# Fitting a nanobody to a DUF6966 domain

How does a binder grip a surface that mixes greasy, polar and charged groups with flexible loops? This site, on a DUF6966 domain-containing protein from Xanthomonadaceae, combines helices bearing aromatic and charged side chains with loops rich in glycine and serine. Covering it means displacing water without leaving polar groups unpartnered.

Target sequence: MESMRELEEVLRRLVTLLSDPEAKQWRKRVEKYVGQIASGNVSGTSDFLAMYQGGMGSFLDLQGSSVDSHQELSSLRDRAYNLAREVVK

Starting nanobody: QVQLQESGGGLVQAGGSLRLSCAASGNIFGIYMMGWYRQAPGKERELVAGIFSRGKALYADSVKGRFTISRDNAKNTVYLQMNSLKPEDTAVYYCAVEIGGYGNPYYRGDYWGQGTQVTVSS

Modelled complex:
Amino acid sequence: MESMRELEEVLRRLVTLLSDPEAKQWRKRVEKYVGQIASGNVSGTSDFLAMYQGGMGSFLDLQGSSVDSHQELSSLRDRAYNLAREVVK
Amino acid sequence: QVQLQESGGGLVQAGGSLRLSCAASGNIFGIYMMGWYRQAPGKERELVAGIFSRGKALYADSVKGRFTISRDNAKNTVYLQMNSLKPEDTAVYYCAVEIGGYGNPYYRGDYWGQGTQVTVSS
């Protein structure tokens, strides 16, 4: 499925942007989900989407280390959210 | 629904200063970043400065050392102090916020102001 392939690509790029120590727990959760997606398994999607609940210190509160990396982080988070919802339809 | 009220733009000579303000009101719970984008004619909108919920600020390289972003959390207002202005800083400046979604697991909505013109004459 084209959405599955794109989701894997987006998630792998997102992992590279979650390199700071304070992002470690989130990076590990994304790494787990990308492994599942790469094997054609969407069963972890609800756990991934639960990361988007928000609040102080949440996945949504993470920032990039530069203006450019922050814009990419924001774009990838948006894209991953939308693709994850697509693959479970 | 978030409303953003920008002010402080105008015409200034090169080397001058301006201070932009942006007040956020409405459903402002969950704002993660407040910031300023700018768009010059024929160019794409670019992030100039952002201040995050943890108080860290990021700046585009072209404005580092000249621009300072600050936030008054009690007023939900962000400021951009622009010093040593150059003609290439001429643009429409947009206030923007990154907000998380609630009740719907959409992680964020971006809200934008109407924009304020900054013109730097040589």

All structures and binding outcomes here are computed, not measured. Numbering runs sequentially along each chain rather than by an antibody scheme. Residues belong to the binder unless marked as the target's, and CDR1, CDR2 and CDR3 are its binding loops. The starting design has no reliable predicted placement on the target, and each step modifies the best design so far.

## Step 1: Glutamate in place of Leu58

Problem: Explain what this CDR2 change does to binding.

Solution: It is predicted to impair binding, so leucine stays. A greasy side chain becomes charged, but neither design docks reliably, so contacts cannot explain the result.

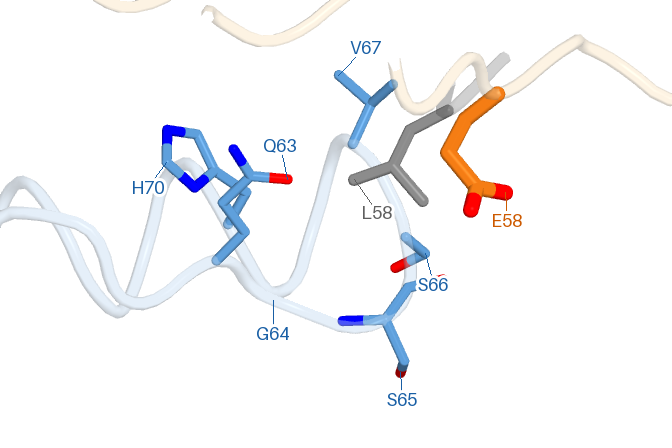
Glutamate in place of Leu58 near target Ser66, Val67 and His70, with the old side chain gray, the new one orange and target residues blue. The close-ups each come from a single predicted structure, whose polar contacts are dashed; the text follows the consensus of the predictions, so the two can differ.

## Step 2: Glycine in place of Asn104

Problem: Does this CDR3 change improve affinity over the best design so far?

Solution: Yes, predicted affinity is better, and the change is kept. The binder now has a credible pose, in which Gly104 only grazes target Tyr52 and Gln53. Glycine may help by allowing a backbone turn that asparagine makes less easily.

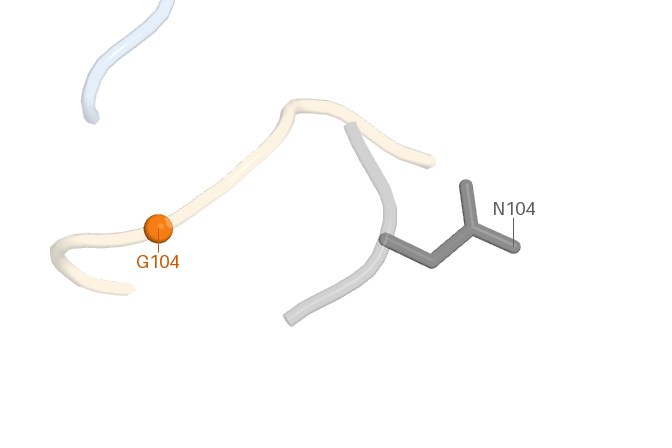
Glycine in place of Asn104, with the old binder laid onto the new pose.

## Step 3: Tryptophan in place of Tyr32, proline in place of Leu58, threonine in place of Tyr59, lysine in place of Arg108

Problem: Where does this variant stand against the best design so far?

Solution: Far behind in predicted binding, with no dependable pose, so it is dropped. Tyr32 in CDR1 had hydrogen-bonded to the target's Gly55 backbone and rested against its Leu60 and Asp61. Leu58 had covered target Ser65, Ser66 and His70, Tyr59 had brushed target Val67, and Arg108 had lain against target Ser74 and Asp78. With so much disturbed, no single change can be blamed.

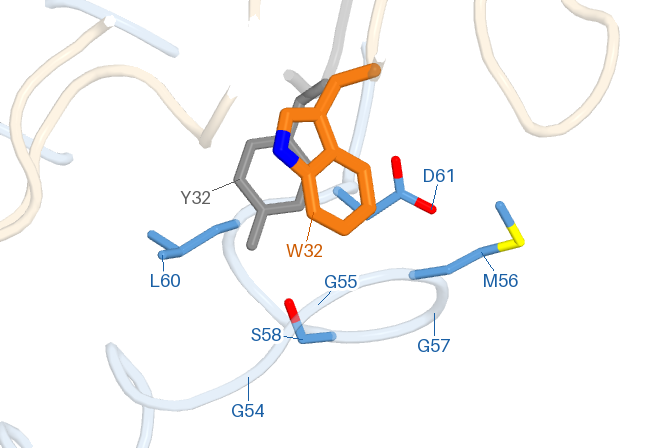
Tryptophan in place of Tyr32, with target Gly55, Leu60 and Asp61.

## Step 4: Leucine in place of Tyr59

Problem: Does this CDR2 change damage the interface?

Solution: No, predicted binding holds about level, and tyrosine stays. Either side chain only skims target Val67, suggesting that this position contributes little.

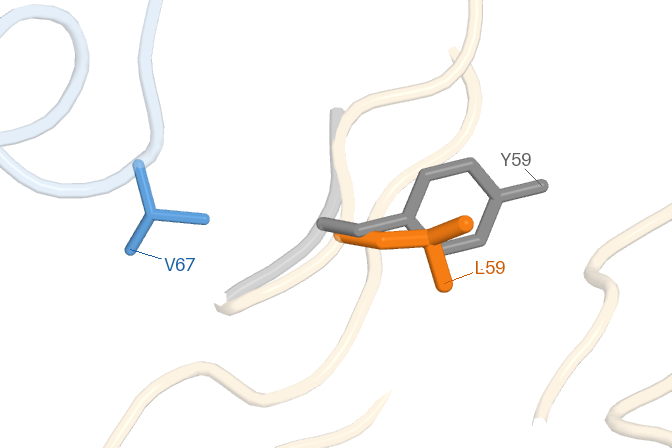
Leucine in place of Tyr59, with target Val67.

## Step 5: Threonine in place of Phe52

Problem: Does this CDR2 change weaken or strengthen the association?

Solution: Neither, in the model, so phenylalanine stays. The ring lies against target Gln63 and His70, whereas threonine reaches only the glutamine. New contacts may compensate: Met33 settles against target His70, Tyr32 against target Gly55, and Ser53 gains a backbone hydrogen bond with target Asp61.

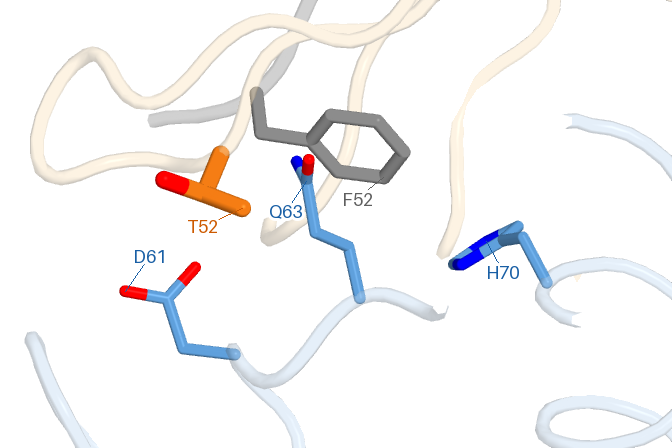
Threonine in place of Phe52, with target Asp61, Gln63 and His70.

## Step 6: Phenylalanine in place of Met33, serine in place of Lys56, tyrosine in place of Gly101, isoleucine in place of Asp110

Problem: Can these changes be regarded as beneficial?

Solution: Yes, they are predicted to be, and all four are kept. In CDR1, Phe33 packs against target His70, which methionine only brushed. In CDR3, Ile110 meets target Ser74 and Asp78, where aspartate had no stable contact. Ser56 touches target Gln63 less than lysine did, and Tyr101, like glycine, only grazes target Gly54 and Gly55.

The binder also shifts, bringing framework residues Tyr37, Arg45 and Leu47 to target Gln71, while Tyr32 and Ser53 lose hydrogen bonds. The credit belongs to the group.

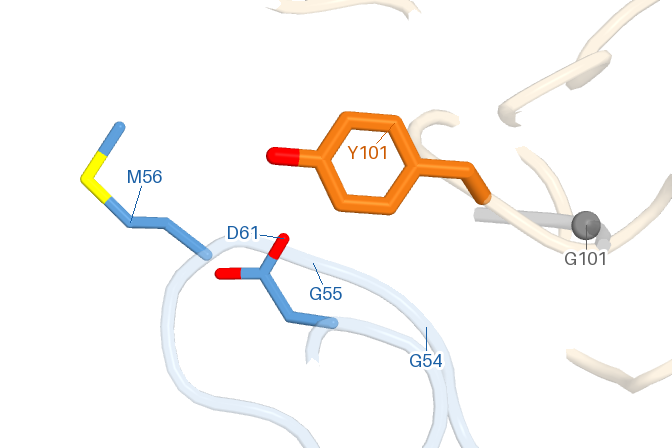
Tyrosine in place of Gly101, with target Gly54, Gly55, Met56 and Asp61.

## Step 7: Tyrosine in place of Phe52

Problem: Explain what this change does to binding.

Solution: It leaves predicted binding about unchanged and is not kept. Tyrosine preserves the packing on target Gln63 and His70 and adds hydrogen bonds to that histidine and the target's Gly64 backbone. These may merely repay the cost of taking polar groups out of water.

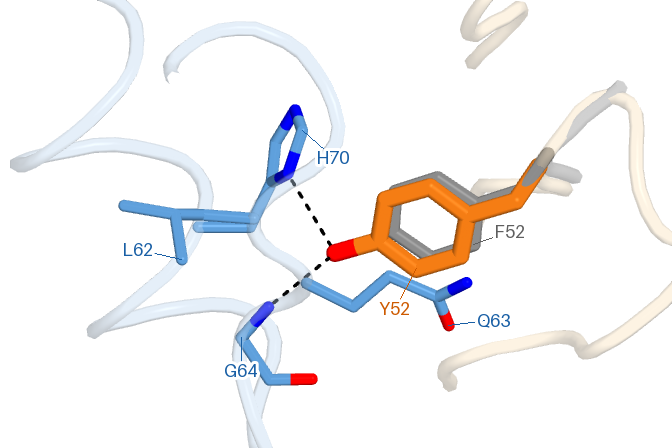
Tyrosine in place of Phe52, with target Gln63, Gly64 and His70.

## Step 8: Glutamate in place of Ile110

Problem: Does this change give better affinity?

Solution: No, predicted affinity is far poorer, and isoleucine stays. The binder no longer docks reliably. Glutamate replaces packing against target Ser74 and Asp78 with a negative charge that the aspartate probably repels, consistent with the earlier Asp110 making no lasting contact.

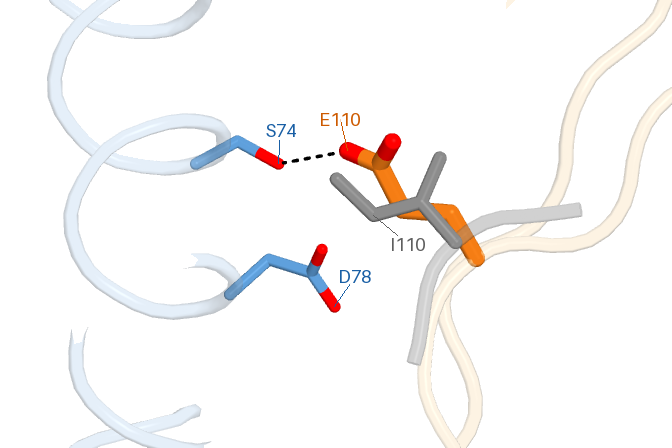
Glutamate in place of Ile110, with target Ser74 and Asp78.

## Step 9: Proline in place of Phe33

Problem: Where does this variant stand against the best design so far?

Solution: Far behind in the prediction, without a credible pose, so phenylalanine stays. Proline removes the ring that lies against target His70. It also lacks a backbone NH and may distort the end of CDR1.

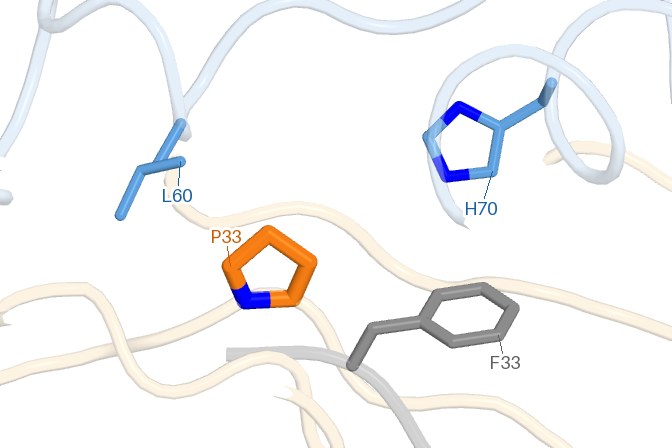
Proline in place of Phe33, with target Leu60 and His70.

## Step 10: Threonine in place of Tyr107

Problem: Does this CDR3 change damage the interface?

Solution: Yes, predicted binding suffers, and tyrosine stays. Tyr107 packs among target Tyr52, Leu60, Asp78 and Tyr81, hydrogen-bonds to that aspartate, and pairs its backbone with that of target Tyr52. Threonine holds none of these contacts and the binder shifts, suggesting that this patch needs a large side chain to fill it.

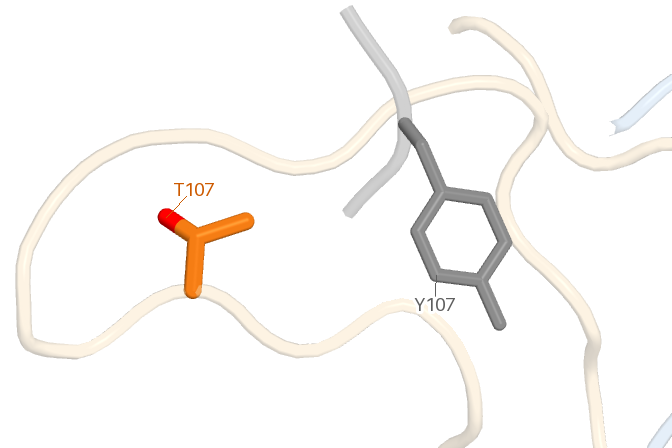
Threonine in place of Tyr107, with the old binder laid onto the new pose.

## Step 11: Tyrosine in place of Arg108

Problem: Does this CDR3 change weaken or strengthen the association?

Solution: It greatly strengthens the predicted association and is kept. Arginine has no stable contact at this stage. Tyr108 nestles among target Tyr52, Leu60, Arg77, Asp78 and Tyr81 and hydrogen-bonds to that arginine. A ring with a polar tip seems well suited to this greasy patch and its charged neighbours.

Tyr107 gives up its packing there but retains its backbone pairing, and Tyr32 regains its bond to target Gly55.

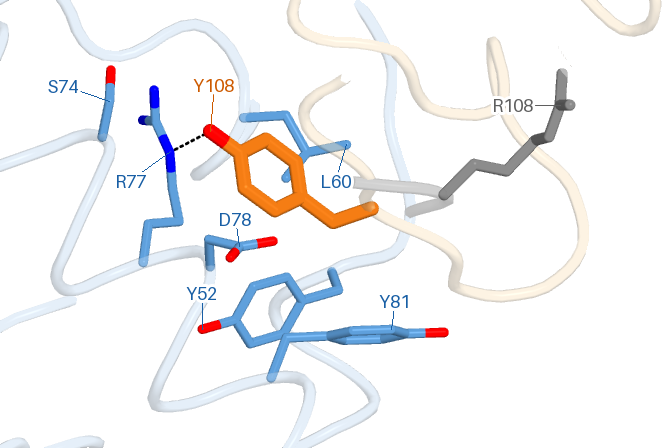
Tyrosine in place of Arg108, with target Tyr52, Leu60, Arg77, Asp78 and Tyr81.

## Step 12: Glycine in place of Ser56, serine in place of Tyr59, valine in place of Tyr107, glycine in place of Tyr108

Problem: Can these changes be regarded as beneficial?

Solution: No, they are predicted to be highly detrimental and are dropped. Gly108 leaves only a light touch on target Asp78, Val107 loses the backbone pairing with target Tyr52, and Gly56 loses serine's hydrogen bond to target Gln63. Position 59 still skims target Val67. Emptying the aromatic patch is a plausible cause, though this step does not isolate it.

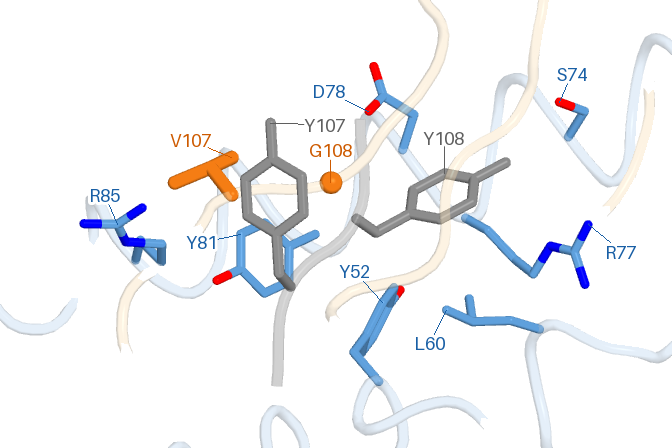
Glycine in place of Tyr108 and valine in place of Tyr107, with target Tyr52, Leu60, Asp78 and Tyr81.

## Step 13: Histidine in place of Pro105

Problem: Explain what this CDR3 change does to binding.

Solution: Computed binding is about unchanged, and proline stays. Proline grazes target Gln53, and histidine grazes target Tyr52 as well, so neither appears to carry much of the interface.

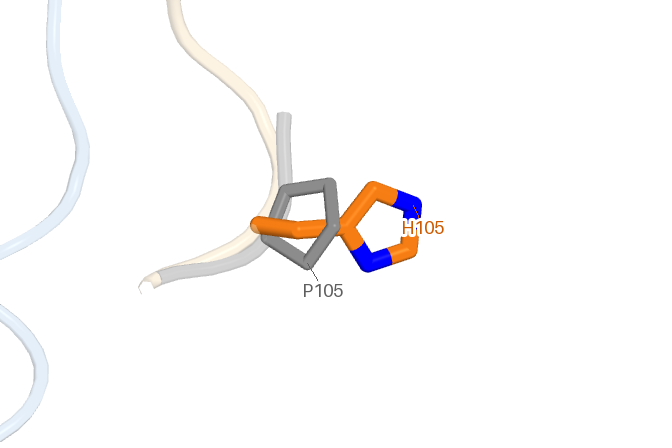
Histidine in place of Pro105, with no target residue close enough to draw.

## Step 14: Phenylalanine in place of Tyr101

Problem: Does this CDR3 change give better affinity?

Solution: No, predicted affinity is about equal, and tyrosine stays. A faint contact with target Gly54 and Gly55 becomes a hydrogen bond between the backbones of Phe101 and target Gly54. The hydroxyl appears dispensable here.

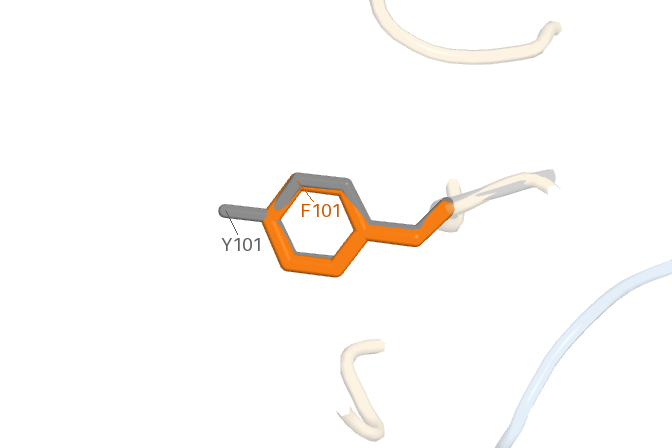
Phenylalanine in place of Tyr101, with no target residue close enough to draw.

## Step 15: Leucine in place of Phe33, glutamate in place of Leu58, isoleucine in place of Gly104, alanine in place of Gly109

Problem: Where does this variant stand against the best design so far?

Solution: Far behind in predicted binding, so it is dropped. The binder shifts, and Leu33 reaches target Val67 and Gln71 besides His70. Glu58 hydrogen-bonds to the target's Val67 backbone but gives up leucine's packing on its Ser66 and His70. Ile104 trades a backbone hydrogen bond with target Gln53 for packing, and Ala109 loses a slight touch on target Asp78. Tyr32 also loses its hold on target Gly55, Leu60 and Asp61. The individual effects cannot be separated.

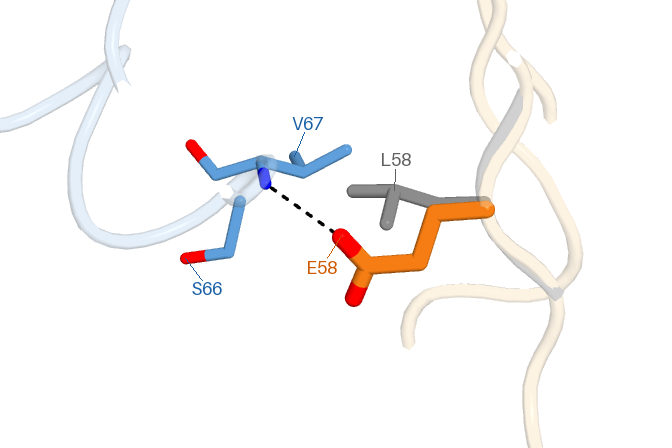
Glutamate in place of Leu58 near target Ser66 and Val67, with the old binder laid onto the new pose.

## Step 16: Histidine in place of Arg54, alanine in place of Gly103, tryptophan in place of Tyr107, glutamate in place of Tyr108

Problem: Do these changes damage the interface?

Solution: Yes, predicted binding suffers badly, with no reliable pose, and none is kept. Arg54 in CDR2 had formed a salt bridge with target Asp61, while Gly103 and Tyr107 had paired backbones with target Gly54 and Tyr52, respectively. Glu108 also swaps a well-packed ring for an acid near target Asp78. Any of these could contribute.

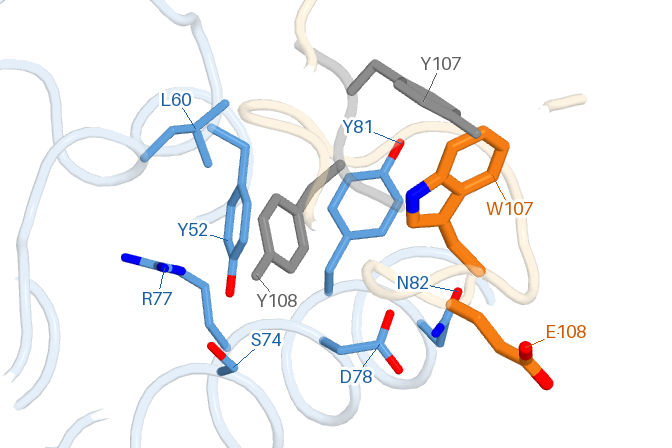
Glutamate in place of Tyr108 and tryptophan in place of Tyr107, laid onto the earlier pose near target Tyr52, Asp78 and Tyr81.

## Step 17: Asparagine in place of Tyr59, lysine in place of Tyr106, lysine in place of Tyr108, glutamine in place of Gly109

Problem: Do these changes weaken or strengthen the association?

Solution: They greatly weaken the modelled association and are dropped. No credible pose remains. Positions 59 and 109 had made only light contacts, but Tyr106 had packed against target Leu49, Tyr52, Gln53 and Tyr81, next to the patch filled by Tyr108. Flexible, charged lysines are probably poor substitutes for the two rings, although neither is tested alone.

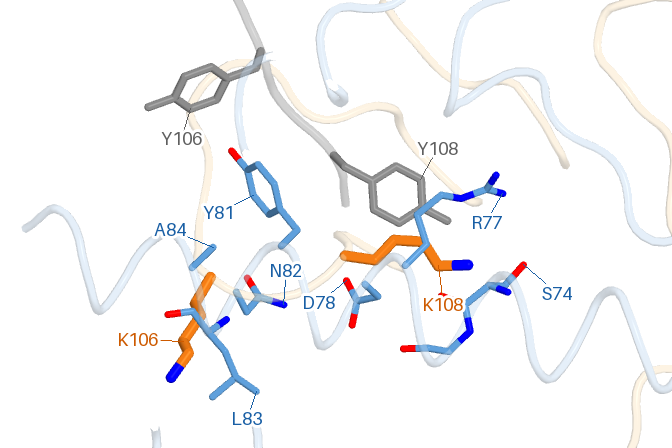
Lysines in place of Tyr106 and Tyr108, laid onto the earlier pose near target Arg77, Asp78 and Tyr81.

## Step 18: Alanine in place of Gly100

Problem: Can this CDR3 change be regarded as beneficial?

Solution: No, it is predicted to be highly detrimental, and glycine stays. Locally, only a faint contact with target Leu60 disappears. Further along, however, Gly103 loses its backbone bond to target Gly54, and Tyr106 leaves target Tyr52 and Gln53. The added methyl group probably alters the loop's shape.

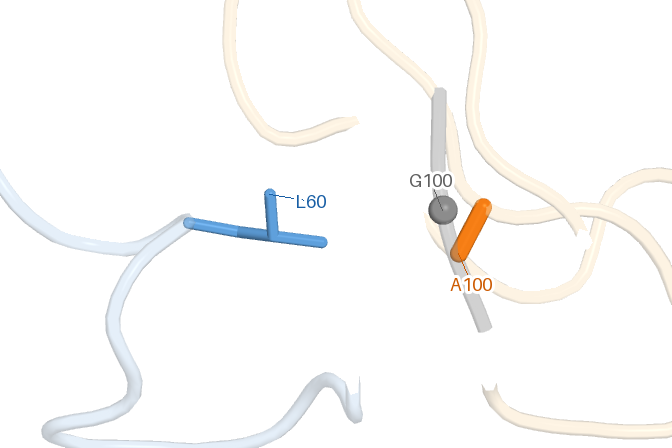
Alanine in place of Gly100, with target Leu60.

## Step 19: Phenylalanine in place of Tyr106

Problem: Explain what this CDR3 change does to binding.

Solution: It severely impairs predicted binding, so tyrosine stays. The ring keeps target Leu49 and Gln53 but exchanges target Tyr52 and Tyr81 for target Ala50. Gly103 and Tyr107 lose their backbone pairings, and Tyr108 its bond to target Arg77. The hydroxyl may help seat the loop, although Tyr106 shows no hydrogen bond to the target that would explain this.

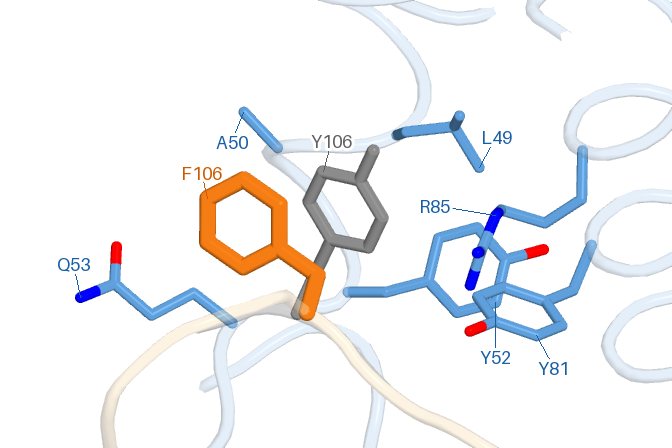
Phenylalanine in place of Tyr106, with target Leu49, Ala50, Tyr52, Gln53 and Tyr81.

## The resulting design

The best design overall comes from step 11 and carries Phe33, Ser56, Tyr101, Gly104, Tyr108 and Ile110. Its predicted binding is far better than that of the start, and its interface is modelled with confidence.

Final nanobody: QVQLQESGGGLVQAGGSLRLSCAASGNIFGIYFMGWYRQAPGKERELVAGIFSRGSALYADSVKGRFTISRDNAKNTVYLQMNSLKPEDTAVYYCAVEIGYYGGPYYYGIYWGQGTQVTVSS

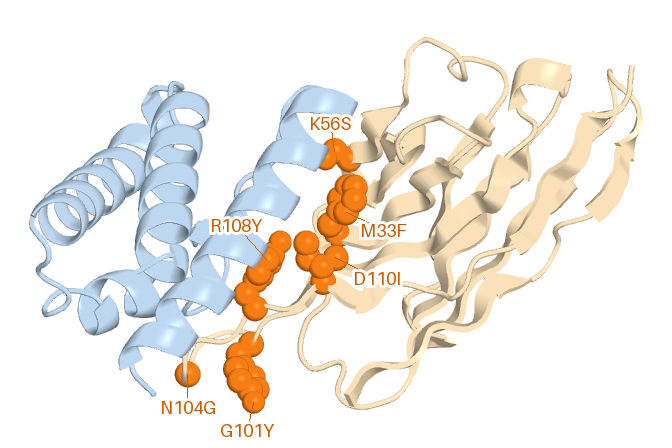
The whole final complex, with the target pale blue, the binder pale orange and side chains that differ from the start as orange spheres.

## What this target wants from a binder

The predictions favor tyrosines at 106 and 108, covering the surface around target Tyr52 and Tyr81, and a nonpolar side chain such as isoleucine at 110 beside target Asp78. Glycines at 100 and 104 seem to let CDR3 hydrogen-bond along target residues 52 to 54, a stretch also held by Gly103 and Tyr107.

Elsewhere, the favored design sets Phe33 and Leu58 against target His70, Tyr32 against the target's Gly55 backbone, and framework residues against target Gln71. Its salt bridges join Arg54 to target Asp61 and Glu98 to target Arg77, though neither is tested alone. Positions 52, 59, 101 and 105 tolerate the single changes tried.

The predictions argue against glutamate at 58 or 110, proline at 33, threonine at 107, even a methyl group at 100, and removing the hydroxyl at 106.